# A minibinder against a Complex 1 LYR domain protein

The target, a Complex 1 LYR protein domain-containing protein from Bilateria, poses a problem of mixed chemistry. Its binding site is mostly helical, with leucines and aromatic rings lying among lysines, arginines and other polar side chains. A binder has to cover the nonpolar surface while leaving each charged group either a partner or access to water.

The target sequence, which may be one domain of the protein: MSNPTLRFKVKQLYKTLLHLGKDYPKGAEYFRSHLHKAFVRQKDVTDVKEIEMLIVRGEFIVKELEALYMLKKYREMKKRYYDTKMKPLISDGKK

The starting design, an 87-residue minibinder: MPSEEEERMYEELLRRVELLRKDPEAFDAYVRKQFNLMILGDGEETLNMFYNMRLDLLIIGGMSEEEAERLARRAKRIARRILKEES

A model of the two together, with the target as the first chain:
Amino acid sequence: MSNPTLRFKVKQLYKTLLHLGKDYPKGAEYFRSHLHKAFVRQKDVTDVKEIEMLIVRGEFIVKELEALYMLKKYREMKKRYYDTKMKPLISDGKK
Amino acid sequence: MPSEEEERMYEELLRRVELLRKDPEAFDAYVRKQFNLMILGDGEETLNMFYNMRLDLLIIGGMSEEEAERLARRAKRIARRILKEES
């Protein structure tokens, strides 16, 4: 093992991706299998450049999933706000 | 605040999805760029993950499920071609 900091980053990245993948219903099984395969492959790799590339790409996927989930929540929140605003036409002027 | 940034990102997604729907060359270029940034492996699992992430993003951006599936399949074909060229 050549770099404890890189090893820690890889482990944290794996845990983060595993958590995010649970909320991705259509891709969850494929995501989990792929993630395991990619990170097990890293276990046998000692080339720092290859490990750093895995980290960069994994972090990009984390950001993509986080954005996807945020956008999904935003869309759902807008729909609920519309339903709340339109449904209670008998609003009572709360403070 | 968080809601203003989220609104800006959502509006940008809507604009992007509409462009991607109307312009096949823009779609293909977007797909090539995105896949090169997301490659974690070279198997069918990588292609399926890419397919599903593109599919969901297009649907969230307002595209019908049917059209999104067609475009996501096209994205998967482009990604598969990239993997063959990289092998």
């Amino acid at each position: 093992m050549s770099n404890p900091t890189l090893r820690f980053k890889v482990k944290q990245l794996y845990k983060t991706l595993l958590h995010l993948g649970k909320d991705y219903p259509k891709g969850a099984e494929y995501f989990r299998s792929h993630l395991h395969k990619a990170f097990v492959r890293q276990k046998d790799v000692t080339d720092v450049k290859e490990i750093e590339m895995l980290i960069v790409r994994g972090e990009f996927i984390v950001k993509e999933l986080e954005a996807l989930y945020m956008l999904k929540k935003y869309r759902e929140m807008k729909k609920r706000y519309y339903d709340t605003k339109m449904k209670p036409l008998i609003s009572d002027g709360k403070k | 605040m968080p809601s203003e940034e989220e609104e800006r990102m959502y509006e940008e997604l809507l604009r992007r999805v509409e462009l991607l729907r109307k312009d096949p060359e823009a779609f293909d270029a977007y797909v090539r760029k995105q896949f090169n940034l997301m490659i974690l492996g070279d198997g069918e699992e990588t292609l399926n993950m890419f397919y599903n992430m593109r599919l969901d993003l297009l649907i969230i951006g307002g595209m019908s499920e049917e059209e999104a599936e067609r475009l996501a399949r096209r994205a998967k074909r482009i990604a598969r071609r990239i993997l063959k060229e990289e092998s």

All structures and binding outcomes here are computational predictions, and none comes from an assay. Each round makes one or two substitutions in the current lead, the best design so far, and ranks the variant against it.

## Around the target's aromatic side chains

Round 1 makes Q34L in binder helix 2. The calculation estimates that this greatly diminishes binding, so the starting design remains the current lead. Binder Gln34 only grazes target Phe60 and Glu64, and the leucine variant cannot be placed on the target with confidence. Leucine gives up an amide that could suit the neighbouring carboxylate, but such light contacts do not explain so large a loss.

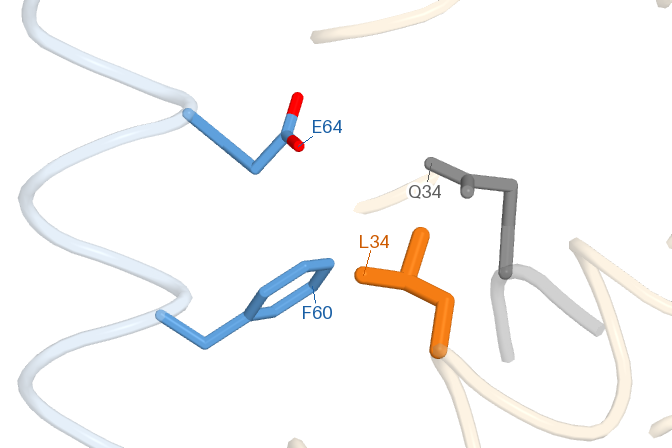
Q34L beside target Phe60 and Glu64, with the old side chain in gray, the new one in orange and target residues in blue. Here and below, any dashes link polar atoms that lie close in one sampled model; the discussion ignores those that don't recur across predictions.

Round 2 tries M49W in binder helix 3. Binding is expected to decrease relative to the current lead, and methionine stays. Binder Met49 rests against target Phe31 and His34, whereas the tryptophan variant yields no reliable complex. A flexible methionine can adapt to the space beside two rings, and a rigid indole may be too large for it, although there is no dependable structure to confirm this.

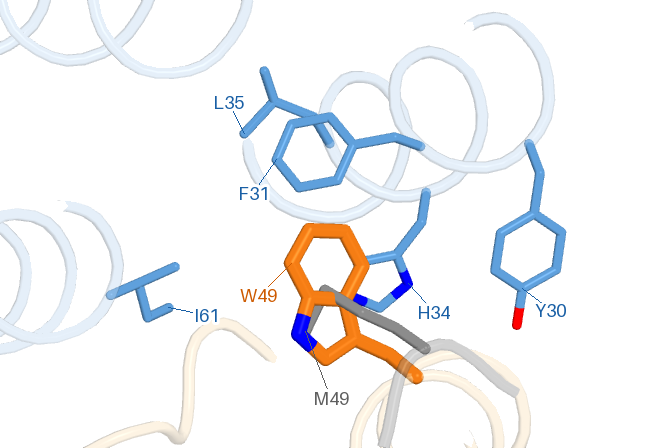
M49W among target Tyr30, Phe31, His34, Leu35 and Ile61.

Round 3 places E7Q in binder helix 1. Judged against the current lead, it confers diminished predicted binding and is dropped. Binder Glu7 lies against target Tyr74, and with glutamine the binding geometry becomes uncertain. The two side chains are nearly the same size, which suggests that the negative charge matters near this basic stretch of the target.

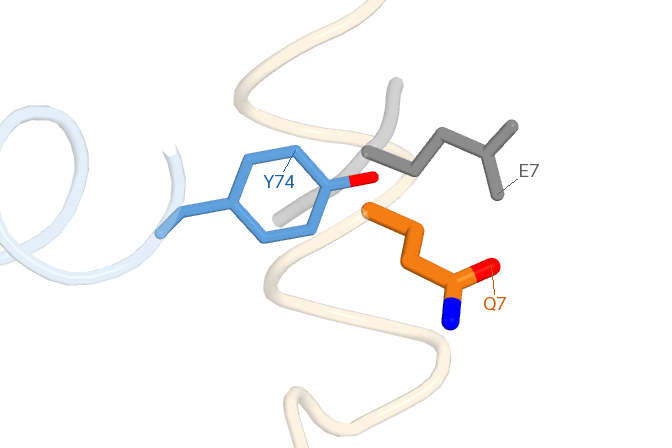
E7Q next to target Tyr74.

## Along the binder's third helix

Round 4 combines N48D and D56E, both in helix 3. Predicted binding is better than that of the current lead, and both substitutions are carried forward. Binder Asn48 sits against target Tyr30, while Asp48 only brushes target Tyr24, Tyr30 and His34. Binder Glu56 keeps the contact that aspartate makes with target Leu68 and adds a salt bridge to target Lys72. Elsewhere, binder Ile60 gains contact with target Arg75, and binder Met53 loses target Tyr24.

Glutamate's extra methylene plausibly brings the carboxylate within reach of the lysine. Because the substitutions arrive together, however, neither can take the credit alone.

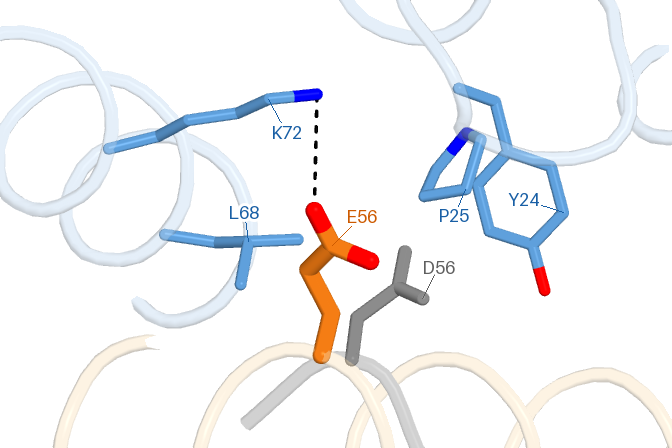
D56E with target Tyr24, Pro25, Leu68 and Lys72.

Round 5 introduces I60W in helix 3, and the design becomes a much weaker binder in the prediction. Isoleucine is retained. Binder Ile60 touches target Leu71, Lys72 and Arg75, with a backbone hydrogen bond to the arginine. Trp60 touches the same three residues but lacks that bond.

Binder Leu13 gains contact with target Leu71, but binder Met49 loses a backbone hydrogen bond to target Tyr24, and binder Leu57 comes away from target Leu68. Losses spread along the helix suggest that the bulky ring shifts how the whole helix sits.

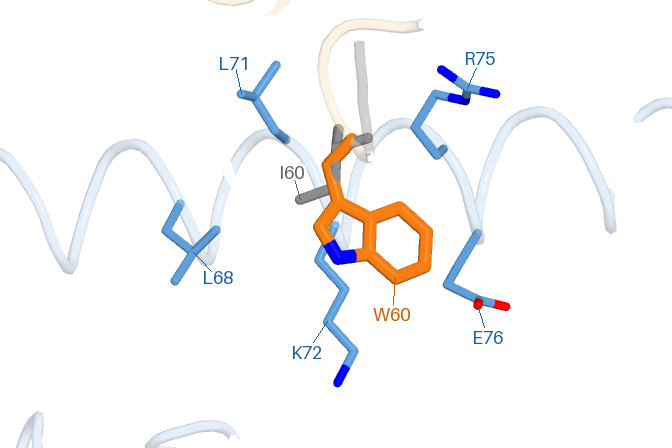
I60W with target Leu68, Leu71, Lys72, Arg75 and Glu76.

Round 6 considers E56K. Relative to the current lead, computed affinity is lowered, so glutamate stays. Binder Glu56 has both a contact with target Leu68 and a salt bridge to target Lys72. Lys56 has neither and lies against target Pro25 instead. The likely cause is that an attractive charge pair becomes a repulsive one. This supports an acid at binder position 56, though it does not separate the two substitutions of round 4.

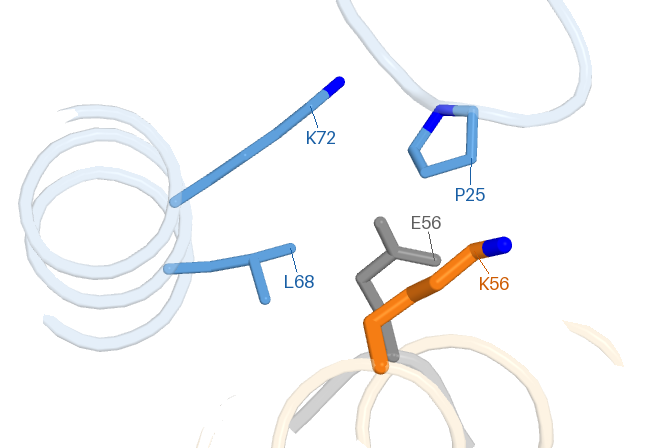
E56K near target Pro25, Leu68 and Lys72.

Round 7 makes I59Y, also in helix 3. The estimate is a large drop in binding, and the current lead stands. Binder Ile59 makes only glancing contact with target Arg75, and no trustworthy arrangement emerges for the tyrosine variant. That one contact does not account for the result. A residue that hardly meets the target is not necessarily free to change.

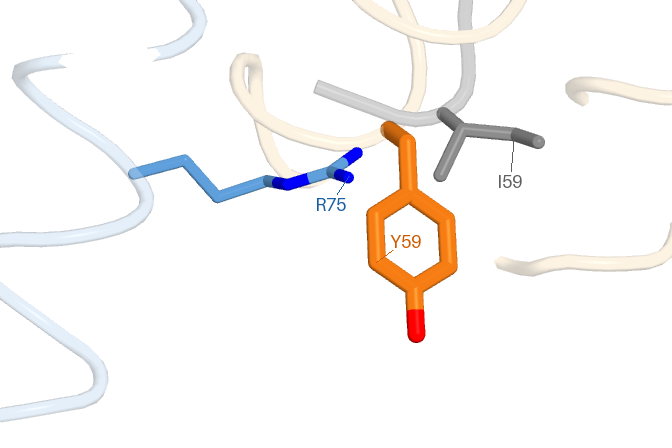
I59Y beside target Arg75.

## The binder's loop and first helix

Round 8 tries I39R in the loop between binder helices 2 and 3. Binding is expected to increase greatly, and the variant becomes the current lead. Binder Ile39 forms a backbone hydrogen bond with target Arg57. Arg39 preserves it and also lies against that arginine, bringing two positive charges close. Binder Asn36 gains its own backbone hydrogen bond to target Arg57, and binder Glu45 gains contacts with target Ala38 and Arg41. Binder Ile60 loses its packing against target Arg75.

Charge alone would argue against this substitution. Arginines can stack on each other, however, and the new contacts on either side suggest that the loop settles more favorably, perhaps enough to outweigh the repulsion.

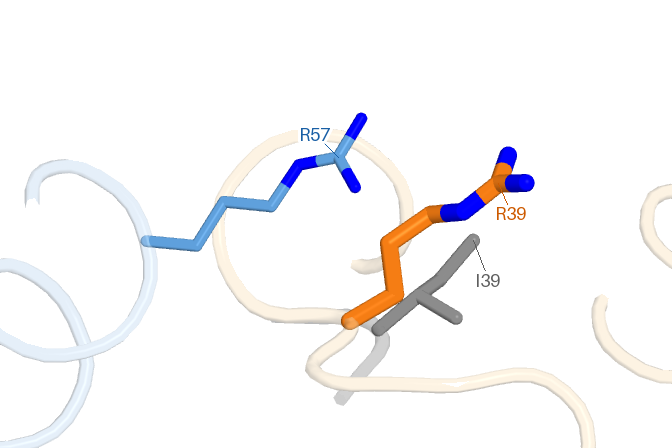
I39R alongside target Arg57.

Round 9 returns to helix 1 with E7D. Judged against the current lead, it confers essentially no change in predicted binding and is not adopted. Like glutamate, binder Asp7 contacts target Tyr74, and it adds a hydrogen bond to that residue and a salt bridge to target Lys78. Read with round 3, this suggests that charge matters more here than length. The extra polar bonds may only repay the cost of displacing water.

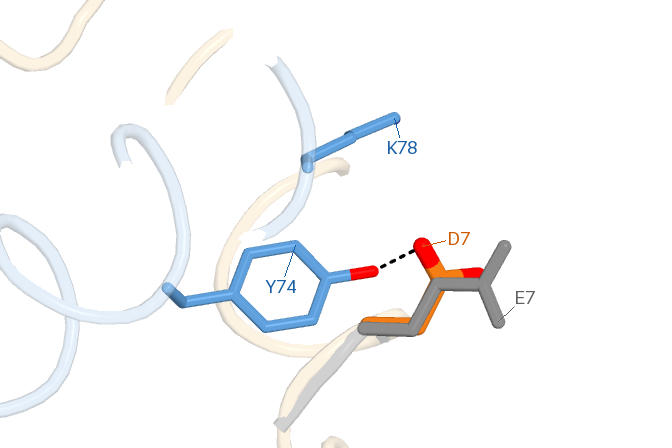
E7D with target Tyr74 and Lys78.

Round 10 tests M9V in the same helix. Modelled binding is about equal to that of the current lead, which keeps its methionine. Binder Met9 and Val9 both rest on target Met70, so a shorter, branched nonpolar side chain appears sufficient for this contact.

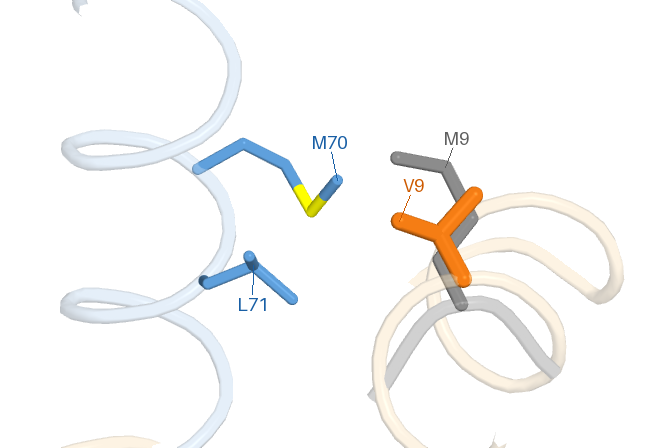
M9V near target Met70 and Leu71.

Round 11 introduces L40S in the loop and E45Y in helix 3. The design becomes a far weaker binder by prediction, and both are discarded. Binder Leu40 lies against target Arg57 and Ile61 and makes a backbone hydrogen bond to target Gln42, while Ser40 holds no lasting contact. Binder Glu45 touches target His34, Lys37, Ala38 and Arg41, forming a salt bridge with the last. Tyr45 keeps only His34 and Ala38.

Binder Asn36 and Arg39 also lose their backbone bonds to target Arg57, and binder Gln34 loses a hydrogen bond to target Glu64. A new hydrogen bond from binder Asp48 to target Tyr30 and a contact from binder Met49 to target Ile61 do not compensate. The loop seems to loosen, but either substitution could be responsible.

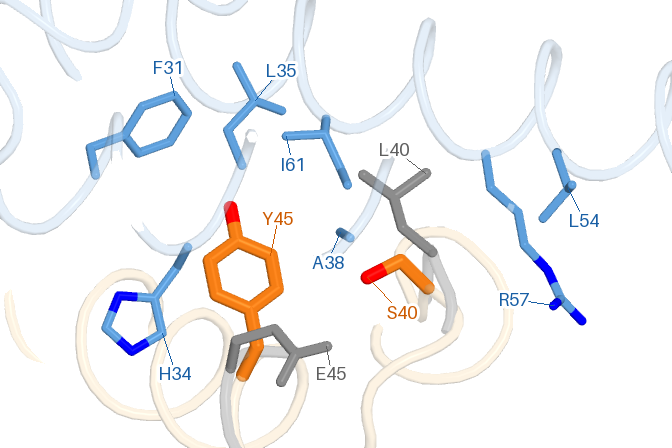
L40S and E45Y with target residues including His34, Ala38, Arg57 and Ile61.

## Around the target's Tyr24 loop

Round 12 considers E6N in helix 1 with N52L in helix 3. Computed affinity is neither clearly raised nor lowered, and the current lead is unchanged. Binder Glu6 contacts target Met70, and Asn6 reaches both Met70 and Tyr74. Binder Asn52 touches target Lys26 and hydrogen bonds to target Tyr30. Leu52 instead lies against target Tyr24 and Tyr30, with a backbone hydrogen bond to Tyr24. Binder Leu40 also gains target Ala38, Phe39 and Leu54. Added nonpolar contact may balance the lost polar interactions, though the pair hides each substitution's own effect.

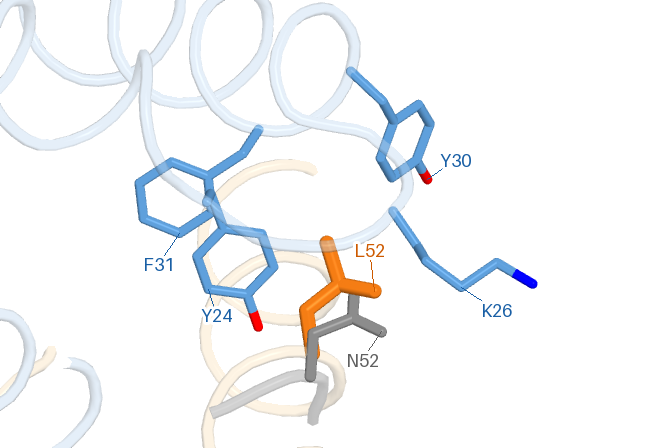
N52L among target Tyr24, Lys26, Tyr30 and Phe31.

Round 13 makes N52D alone. The calculation estimates that it boosts binding, and this variant becomes the current lead. Where asparagine hydrogen bonds only to target Tyr30, binder Asp52 bonds to both target Tyr24 and Tyr30, forms a salt bridge with target Lys26, and fits against all three. Binder Met53 gains contacts with target Ile61 and Leu68.

The side chain hardly changes in size, so the gain probably comes from the carboxylate. It can accept hydrogen bonds from two tyrosine hydroxyls while offsetting the lysine's charge.

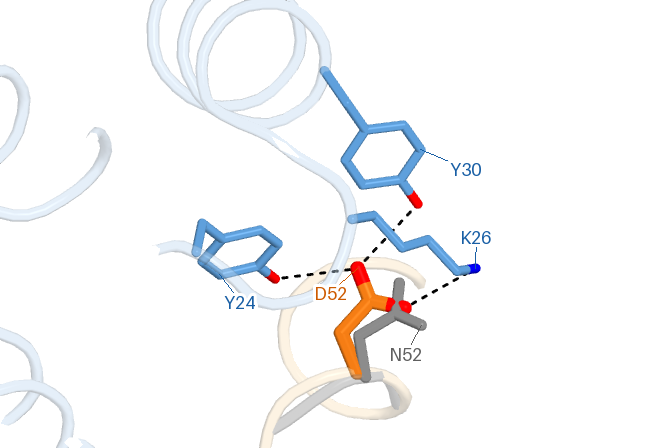
N52D with target Tyr24, Lys26 and Tyr30.

Round 14 pairs D52E with L57E, both in helix 3. Binding is expected to stay about level with the current lead, and neither is kept. Binder Glu52 reproduces aspartate's hydrogen bonds, packing and salt bridge. Binder Leu57 rests on target Leu68, which Glu57 scarcely reaches, and binder Glu56 loses its contact with that leucine too. Unless opposing effects cancel, binder position 52 seems to accept either acid, and the packing at position 57 contributes little.

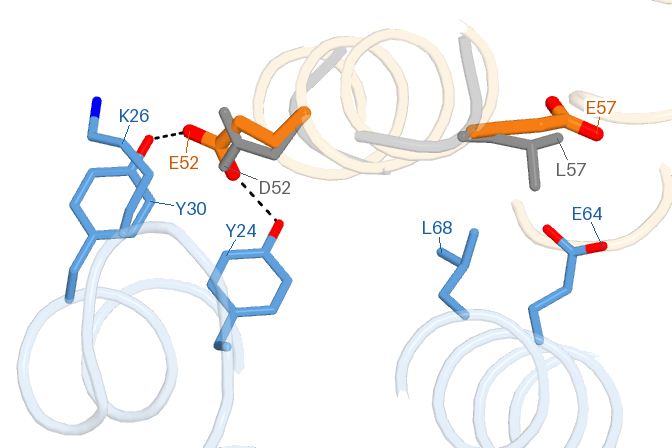
D52E and L57E with target Tyr24, Lys26, Tyr30, Glu64 and Leu68.

## Across the target's helices

Round 15 combines Y10E in helix 1 with L57Y in helix 3. Against the current lead, the pair confers no appreciable change in predicted binding and is set aside. Binder Tyr10 covers target Leu71, Tyr74 and Arg75. Glu10 gives up Leu71 but forms salt bridges with target Arg75 and Lys78. Binder Tyr57 meets target Leu68, as leucine does.

Binder Met9 and Leu13 pick up target Ala67 and Leu71, respectively, while binder Glu7 loses target Tyr74. Charge pairing may stand in for aromatic packing here, with a neighbour covering the vacated leucine.

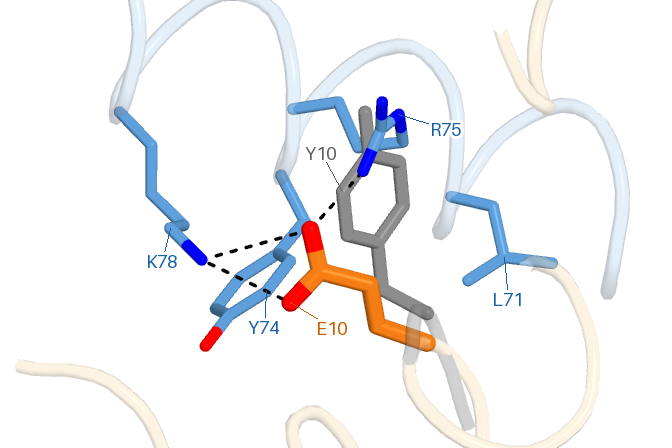
Y10E beside target Leu71, Tyr74, Arg75 and Lys78.

Round 16 tests G43A in the loop with E45I in helix 3. Modelled binding is far worse than that of the current lead, so both are rejected. Binder Gly43 skims target Arg41, and Ala43 has no persistent contact. Binder Ile45 retains target His34 and Lys37 but loses Ala38 and Arg41, including the salt bridge. Further along, binder Asp48, Asp52 and Met53 lose packing against target His34, Tyr30 and Ile61, respectively.

Both variants that remove binder Glu45 fare badly, which points toward its salt bridge. Each also alters the loop, however, and glycine may permit a backbone shape that alanine resists.

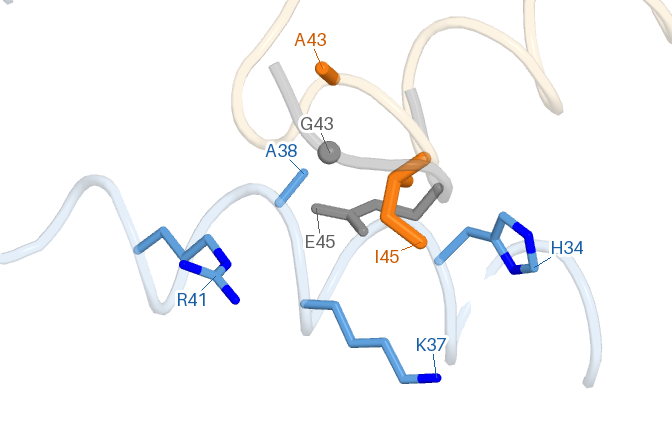
G43A and E45I near target His34, Lys37, Ala38 and Arg41.

Round 17 introduces Q34V and L37Y in helix 2. The design is predicted to be neither a noticeably tighter nor a weaker binder, and the current lead stays. In this lead, binder Gln34 contacts target Phe60 and hydrogen bonds to target Glu64, whereas Val34 merely brushes Phe60. Binder Leu37 and Tyr37 both lie against that ring. The hydrogen bond may be dispensable, or tyrosine may offset its loss. The contacts do not explain why valine is tolerated here when leucine in round 1 is not.

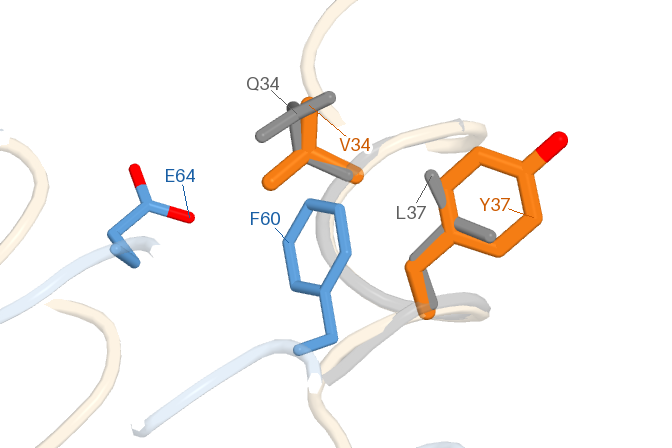
Q34V and L37Y with target Phe60 and Glu64.

## The whole interface

The best design overall is the lead from round 13, carrying I39R, N48D, N52D and D56E. Its predicted binding is far better than that of the starting design, and its interface is modelled with confidence.

Its sequence: MPSEEEERMYEELLRRVELLRKDPEAFDAYVRKQFNLMRLGDGEETLDMFYDMRLELLIIGGMSEEEAERLARRAKRIARRILKEES

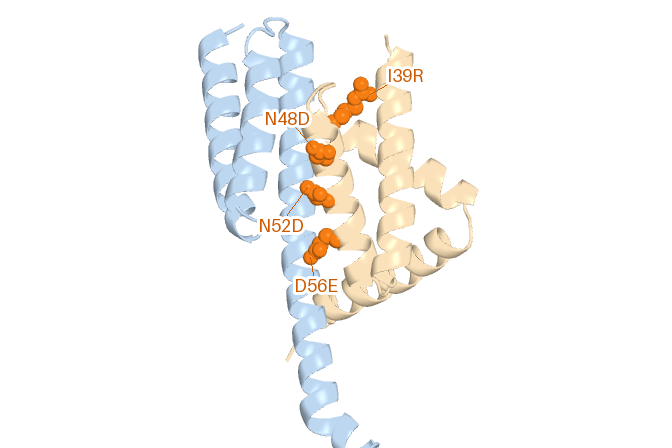
The whole final complex, with the target in pale blue, the binder in pale orange and side chains that differ from the start as orange spheres.

The predictions favor acids along binder helix 3 that face the target's basic residues. The clearest case is position 52, where aspartate, and probably glutamate, suits target Tyr24, Lys26 and Tyr30. Binder Glu56 pairs with target Lys72 and binder Glu45 with target Arg41. Binder Asp48 hydrogen bonds to target His34, although the separate contributions of positions 45 and 48 are untested. Helix 1 likewise prefers an acid at position 7. The exception to charge matching is binder position 39, where arginine is favored over isoleucine in a loop that makes backbone hydrogen bonds to target Arg57.

Between these polar contacts, the predictions favor keeping moderately sized nonpolar side chains: binder Leu40 against target Ile61, binder Met49 against target Phe31, and binder Ile60 against target Leu68 and Leu71. Binder positions 6, 9, 10, 37 and 57 appear more permissive, mostly on the evidence of paired substitutions. The changes to avoid in the binder are large aromatic rings at 49, 59 and 60, lysine at 56, leucine at 34, glutamine at 7, and replacing Glu45 together with Leu40 or Gly43.